Biochemist: The target is bacterial ribosomal RNA large subunit methyltransferase H: MKIKFLVLGKTAFPDVKVGEDRYSTRLQHYCSFERVEIPDVKNPKALSQDQLKKKEGELILAKVIPTDFLILMDENGLHQSSVEFAQWLDKKQMSVNGNLLFVIGGAYGFSESVYERANAKLSLSKMTFSHQMVRMIFLEQLYRAYSILKGEPYHHS

The starting minibinder is: DLAHLNDSEFTRETNLRLAEGFLRRFARAVASGDPRAEAIYREASGNIEFLKKHALEVNESYRGRFDEVERRGRELRRQL

Predicted complex (target, then binder):
Amino acid sequence: MKIKFLVLGKTAFPDVKVGEDRYSTRLQHYCSFERVEIPDVKNPKALSQDQLKKKEGELILAKVIPTDFLILMDENGLHQSSVEFAQWLDKKQMSVNGNLLFVIGGAYGFSESVYERANAKLSLSKMTFSHQMVRMIFLEQLYRAYSILKGEPYHHS
Amino acid sequence: DLAHLNDSEFTRETNLRLAEGFLRRFARAVASGDPRAEAIYREASGNIEFLKKHALEVNESYRGRFDEVERRGRELRRQL
């Protein structure tokens, strides 16, 4: 099983990118992990919100194969503590035969077709976050989940 | 500089830097008389609170620094 993390476009904020890189490196020690960067939709300002979501959805779904377990990071998804997420992850790794694909949407969220294909929805918070900040926070939460499952200390002081 | 931190320290430091970024965005809105300053405060305050909780679940050592960011935000808001 591979764990994939799908994002739309490059990470624009240096502090977020530094965090993404650190936690992605740490994750390589726990699982087969891959960050997939989908190129941005061209000329997004010429599009309505719905048109942009639809085009982004087509790009997301083009990266999904039938055996993939697609997980949306969505504010209306299941909210879990770090321990609950670790237990959820452990269960999915044992029960899913394909890859786990976590995806962060663009600024306006996901298209209807992406929601229709999705196997699960998870939430980091009930609050709306920038899609950029969520990239680092999710990767930290995934790293934290593995630290919990392995019984390893995450901090030393 | 960040490369020398252990993972717990790294998480707390990066979350603090993001929280400070939200405070700076609000401070700029106040200074420029941006009519959206109250909305910017509400967004910043919510994100700062989340970043504080997220970081302190790992270790309590940064609590005072996050509390100072929140206090400075409230002080700036009074200028609206």

Structural biologist: All structures and binding effects here are predicted, not measured.

Biochemist: What does V58R do?

Structural biologist: Predicted binding is greatly reduced. Val58, in the binder's second helix, rests against target Tyr154 and His155. With arginine, no reliable pose emerges, perhaps because a long, charged side chain suits that aromatic patch poorly.

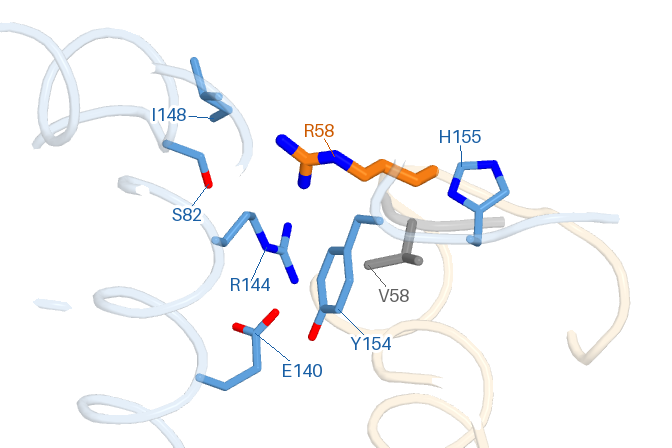
V58R, with the old side chain gray, the new one orange, and target residues including Tyr154 and His155 blue. In every panel, a dashed line is a polar contact in that particular model; the text counts only contacts that most of the models share.

Biochemist: And R17H, in the first helix?

Structural biologist: It ranks far better and is kept. Arg17 only grazes target Asp15, whereas histidine packs against target Arg22, plausibly easing repulsion between positive charges. The binder shifts: its Asp7 loses a salt bridge to Arg22, while its Leu2 and Leu5 gain backbone hydrogen bonds to target Arg26.

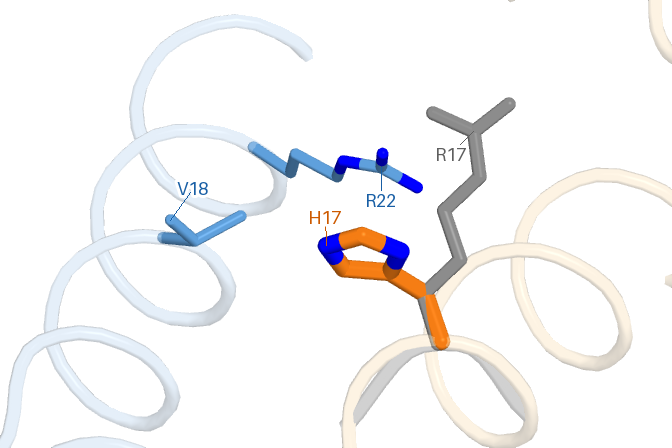
R17H beside target Val18 and Arg22.

Biochemist: How about T14E with H17Q?

Structural biologist: That mutant scores far below the best design so far. Both original residues touch target Arg22, and binder Thr14 also meets target Tyr23. The new placement is uncertain, and neither substitution can be blamed alone.

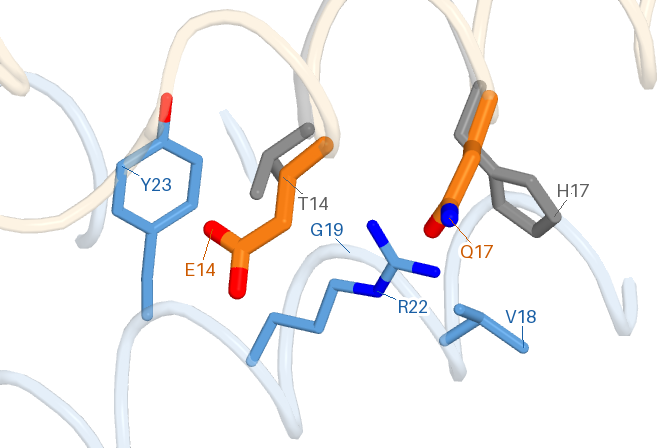
T14E and H17Q near target Arg22 and Tyr23.

Biochemist: L5V together with T11R?

Structural biologist: The calculation strongly disfavors them and gives no dependable pose. Beforehand, Leu5 in the binder's opening loop hydrogen-bonds to target Arg26, and binder Thr11 brushes target Tyr23, Glu140 and Tyr143. Arginine may fit badly there, or valine may distort the loop.

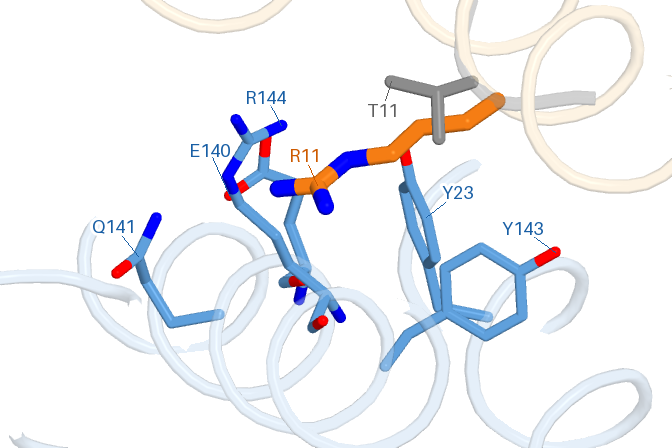
T11R among target Tyr23, Glu140 and Tyr143.

Biochemist: What happens with T11F?

Structural biologist: It ranks far worse. Phenylalanine packs against target Tyr23, Glu140 and Tyr143, which threonine scarcely reaches, so the contacts don't explain the loss.

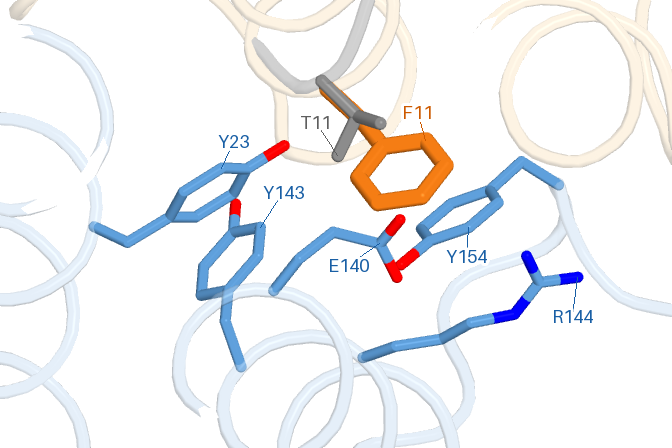
T11F beside target Tyr23, Glu140 and Tyr143.

Biochemist: And A3D, in the opening loop?

Structural biologist: Predicted binding is sharply reduced. Alanine lightly touches target Arg26, but aspartate finds no lasting partner despite its complementary charge. Gains elsewhere, including a hydrogen bond from binder Thr11 to target Tyr154, leave the size of the drop unexplained.

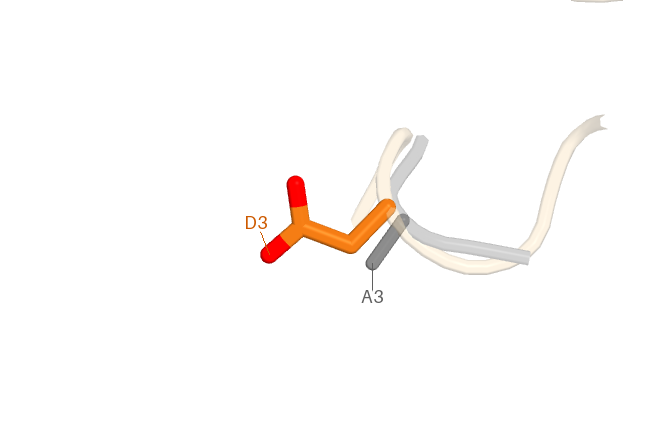
A3D, with no target residue close enough to show.

Biochemist: What about F10Y with N47S?

Structural biologist: The pair comes out far behind in the prediction, without a trustworthy pose. Binder Phe10 nestles among target Arg22, Tyr23, Arg26 and Tyr143, while Asn47, on the binder's second helix, meets target Met133. Burying an extra hydroxyl could be costly, as could shortening residue 47.

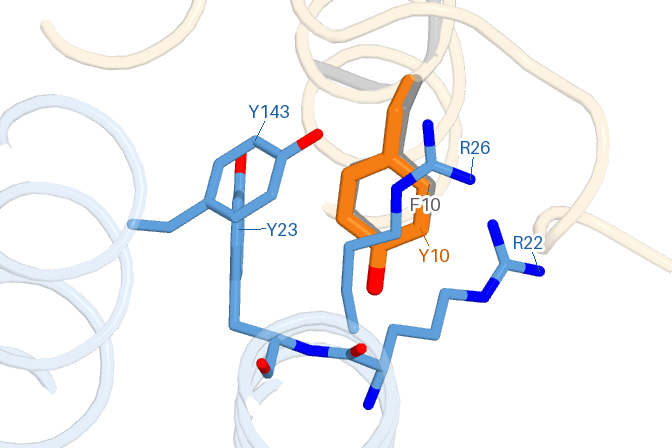
F10Y among target Arg22, Tyr23, Arg26 and Tyr143.

Biochemist: N15L plus H17R?

Structural biologist: This mutant ranks worse. Binder Asn15 gives up its hydrogen bond to target Tyr23, and leucine only skims target Met136 and Ile137. The restored Arg17 loses histidine's packing on target Arg22, and the loop returns to its starting contacts. Either substitution could be responsible.

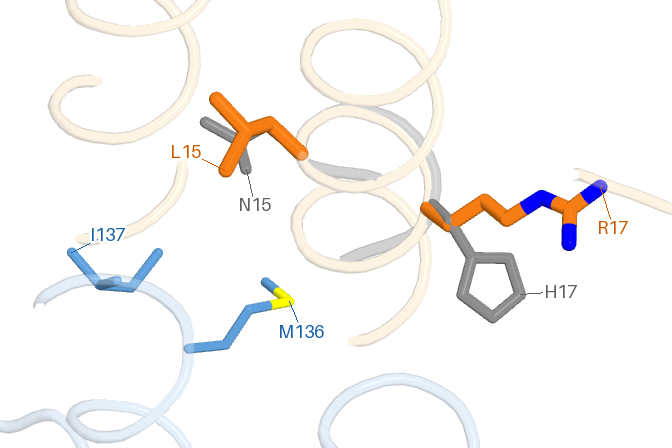
N15L and H17R, shown with target Met136 and Ile137.

Biochemist: How do A3E, L5E and F10W fare together?

Structural biologist: They score far below the best design so far, and the binder cannot be placed confidently. All three original residues touch target Arg26. Tryptophan may overfill phenylalanine's site, or the glutamates may unsettle the loop.

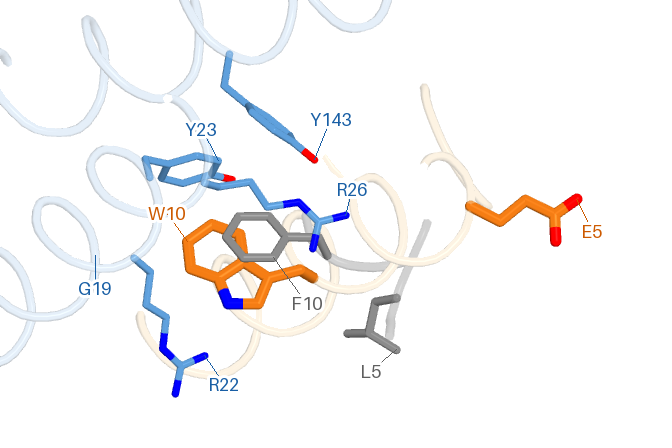
F10W and L5E, shown with target Arg22, Tyr23 and Arg26.

Biochemist: And L2E, S8N and H17R?

Structural biologist: They are heavily disfavored by the calculation, with no settled pose. Binder Leu2 and His17 both lean on target Arg22, whereas binder Ser8 has no consistent contact. Lost packing around that arginine is one possible cause.

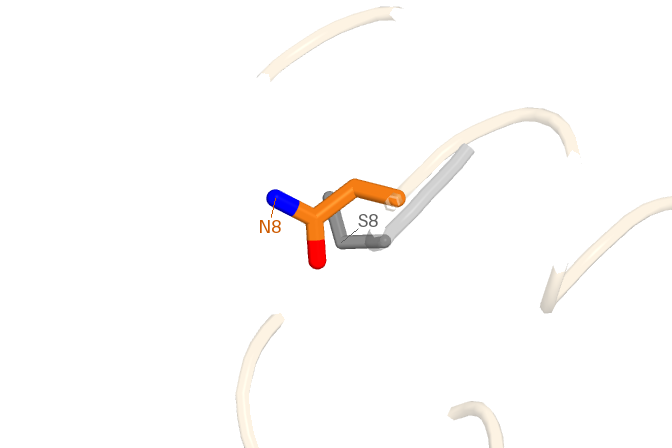
S8N, with no target residue near enough to draw.

Biochemist: What do N47I and F50I do?

Structural biologist: They improve predicted binding, and both carry forward. On the binder's second helix, Ile47 reaches target Phe129 as well as Met133, while Ile50 keeps Phe129 but releases target Ile137. Binder Glu43 gains a hydrogen bond to the backbone of target Ser130. Isoleucine plausibly suits this greasy patch better than asparagine, though the substitutions' effects aren't separated.

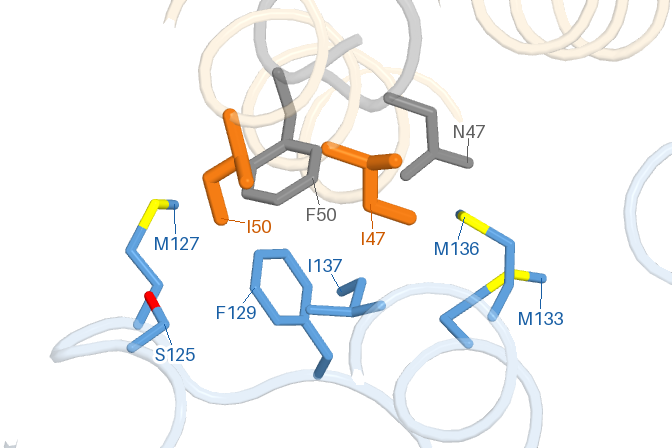
N47I and F50I near target Phe129, Met133 and Ile137.

Biochemist: How about L5E, N6E and H17Q?

Structural biologist: That mutant ranks worse. Binder residue 5 loses its backbone hydrogen bond to target Arg26, which residue 6 still only grazes. Glutamine trades histidine's packing against target Val18 and Arg22 for a faint touch on Arg22, suggesting a looser fit at this end.

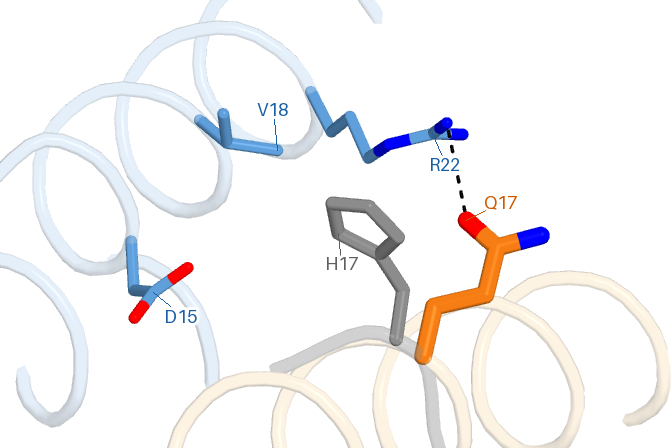
H17Q beside target Asp15, Val18 and Arg22.

Biochemist: And T11F, H17R and R25I?

Structural biologist: They come out ahead in the prediction, and all are kept. Binder Phe11 replaces threonine's light contacts with packing on target Tyr23, Glu140, Tyr143 and Arg144, plus a backbone hydrogen bond to Tyr23. Further along the first helix, Ile25 meets target Phe13, as arginine does, and binder Arg28 gains a salt bridge to target Asp15. Binder Arg17, however, brings positive charge close to target Arg22. Since T11F alone ranks far worse in an earlier background, its effect seems to depend on the surrounding sequence.

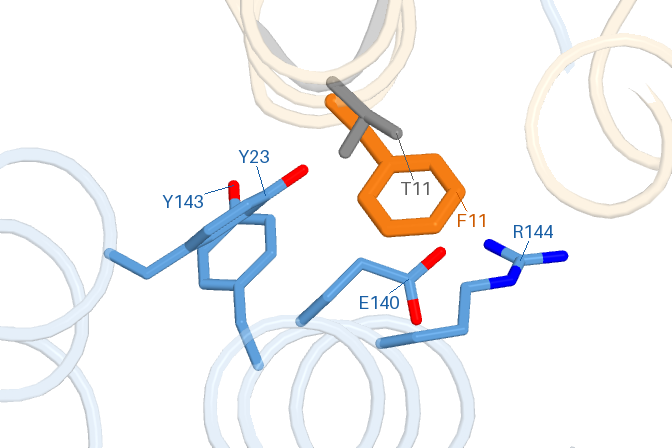
T11F among target Tyr23, Glu140, Tyr143 and Arg144.

Biochemist: What comes of L18K with V58F?

Structural biologist: Predicted binding is greatly reduced, with no convincing pose. Binder Leu18 lies against target Val16, Gly19 and Met136, a nonpolar patch where lysine's charge is probably unwelcome. Replacing the compact valine beside target Tyr154 may also hurt.

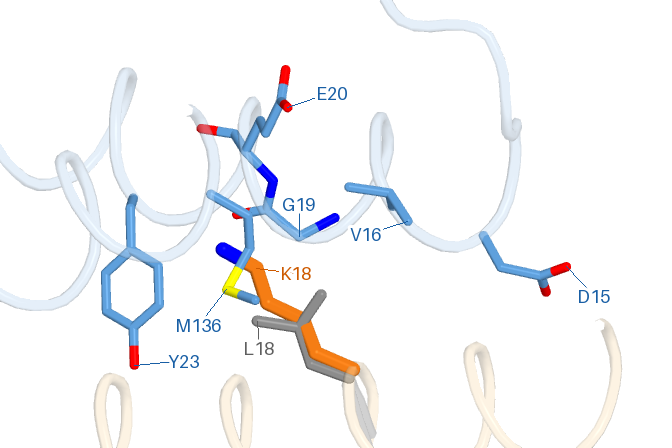
L18K near target Val16, Gly19 and Met136.

Biochemist: And F10V?

Structural biologist: It ranks far worse. Valine retains contact with target Arg26 but loses Arg22, Tyr23 and Tyr143, and binder Ala3 and Leu5 lose their backbone hydrogen bonds to Arg26. The ring appears both to fill this site and to help position the loop.

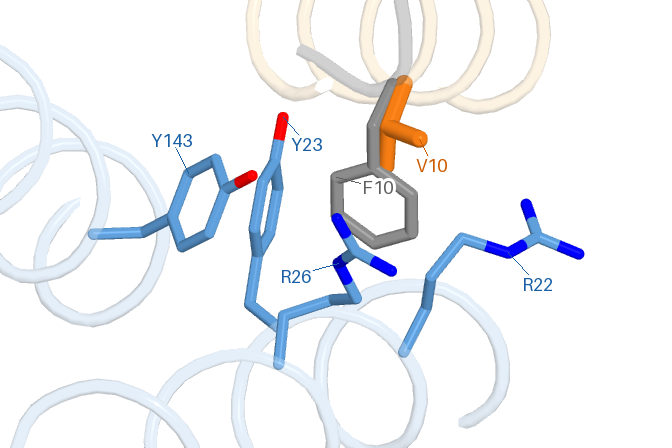
F10V among target Arg22, Tyr23, Arg26 and Tyr143.

Biochemist: L18V with L51R?

Structural biologist: The calculation strongly disfavors the pair and leaves the pose unresolved. The two leucines, one from each binder helix, both touch target Met136. Shortening one and charging the other could break up that hydrophobic packing.

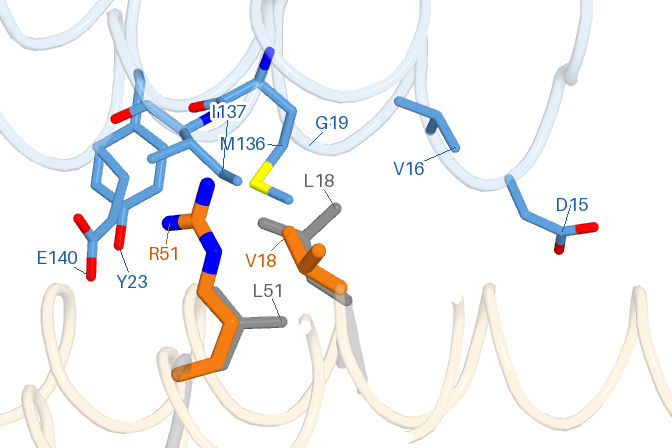
L18V and L51R near target Val16, Met136 and Ile137.

Biochemist: What about N6L?

Structural biologist: It scores below the best design so far. Asparagine brushes target Arg26 and Glu152; leucine holds neither. The binder loop also loses its backbone hydrogen bonds to Arg26, so asparagine may support the loop's shape.

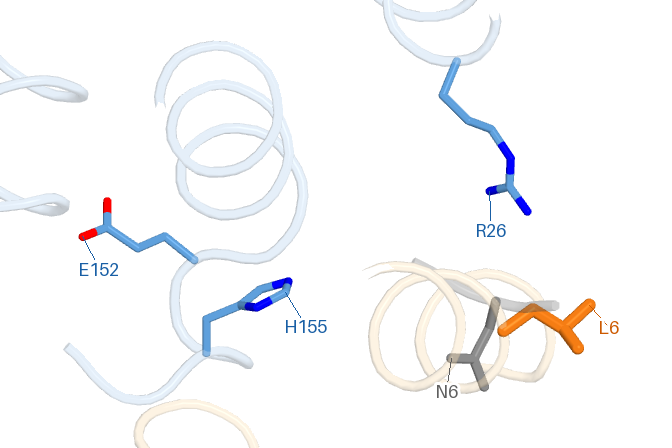
N6L, shown with target Arg26, Glu152 and His155.

Biochemist: Which design is best overall?

Structural biologist: The one carrying T11F, R25I, N47I and F50I, with position 17 back to arginine. It ranks far better than the start, with a confidently predicted interface: DLAHLNDSEFFRETNLRLAEGFLRIFARAVASGDPRAEAIYREASGIIEILKKHALEVNESYRGRFDEVERRGRELRRQL

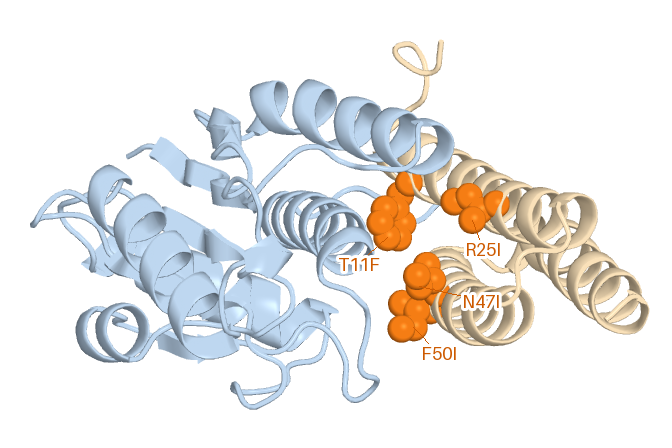
The final complex, with the target pale blue, the binder pale orange, and side chains differing from the start as orange spheres.

Biochemist: So what does this target want from a binder?

Structural biologist: The predictions favor a hydrophobic face: binder Phe10 among target Arg22, Tyr23, Arg26 and Tyr143, leucines at 18 and 51 against target Met136, isoleucines at 47 and 50 on target Phe129, and valine at 58 beside target Tyr154. Binder Phe11 is favored only in combination, alongside Arg17, Ile25, Ile47 and Ile50.

Polar contacts complete the modelled interface. The binder's loop backbone and Asp7 hold target Arg26, its Asn15 and His54 hydrogen-bond to target Glu140, and its Arg24 and Arg28 pair with target Asp15. The predictions disfavor mutants that replace Phe10, add acidic residues to the opening loop, or put positive charge at 18, 51 or 58, although much of that evidence comes from combined substitutions.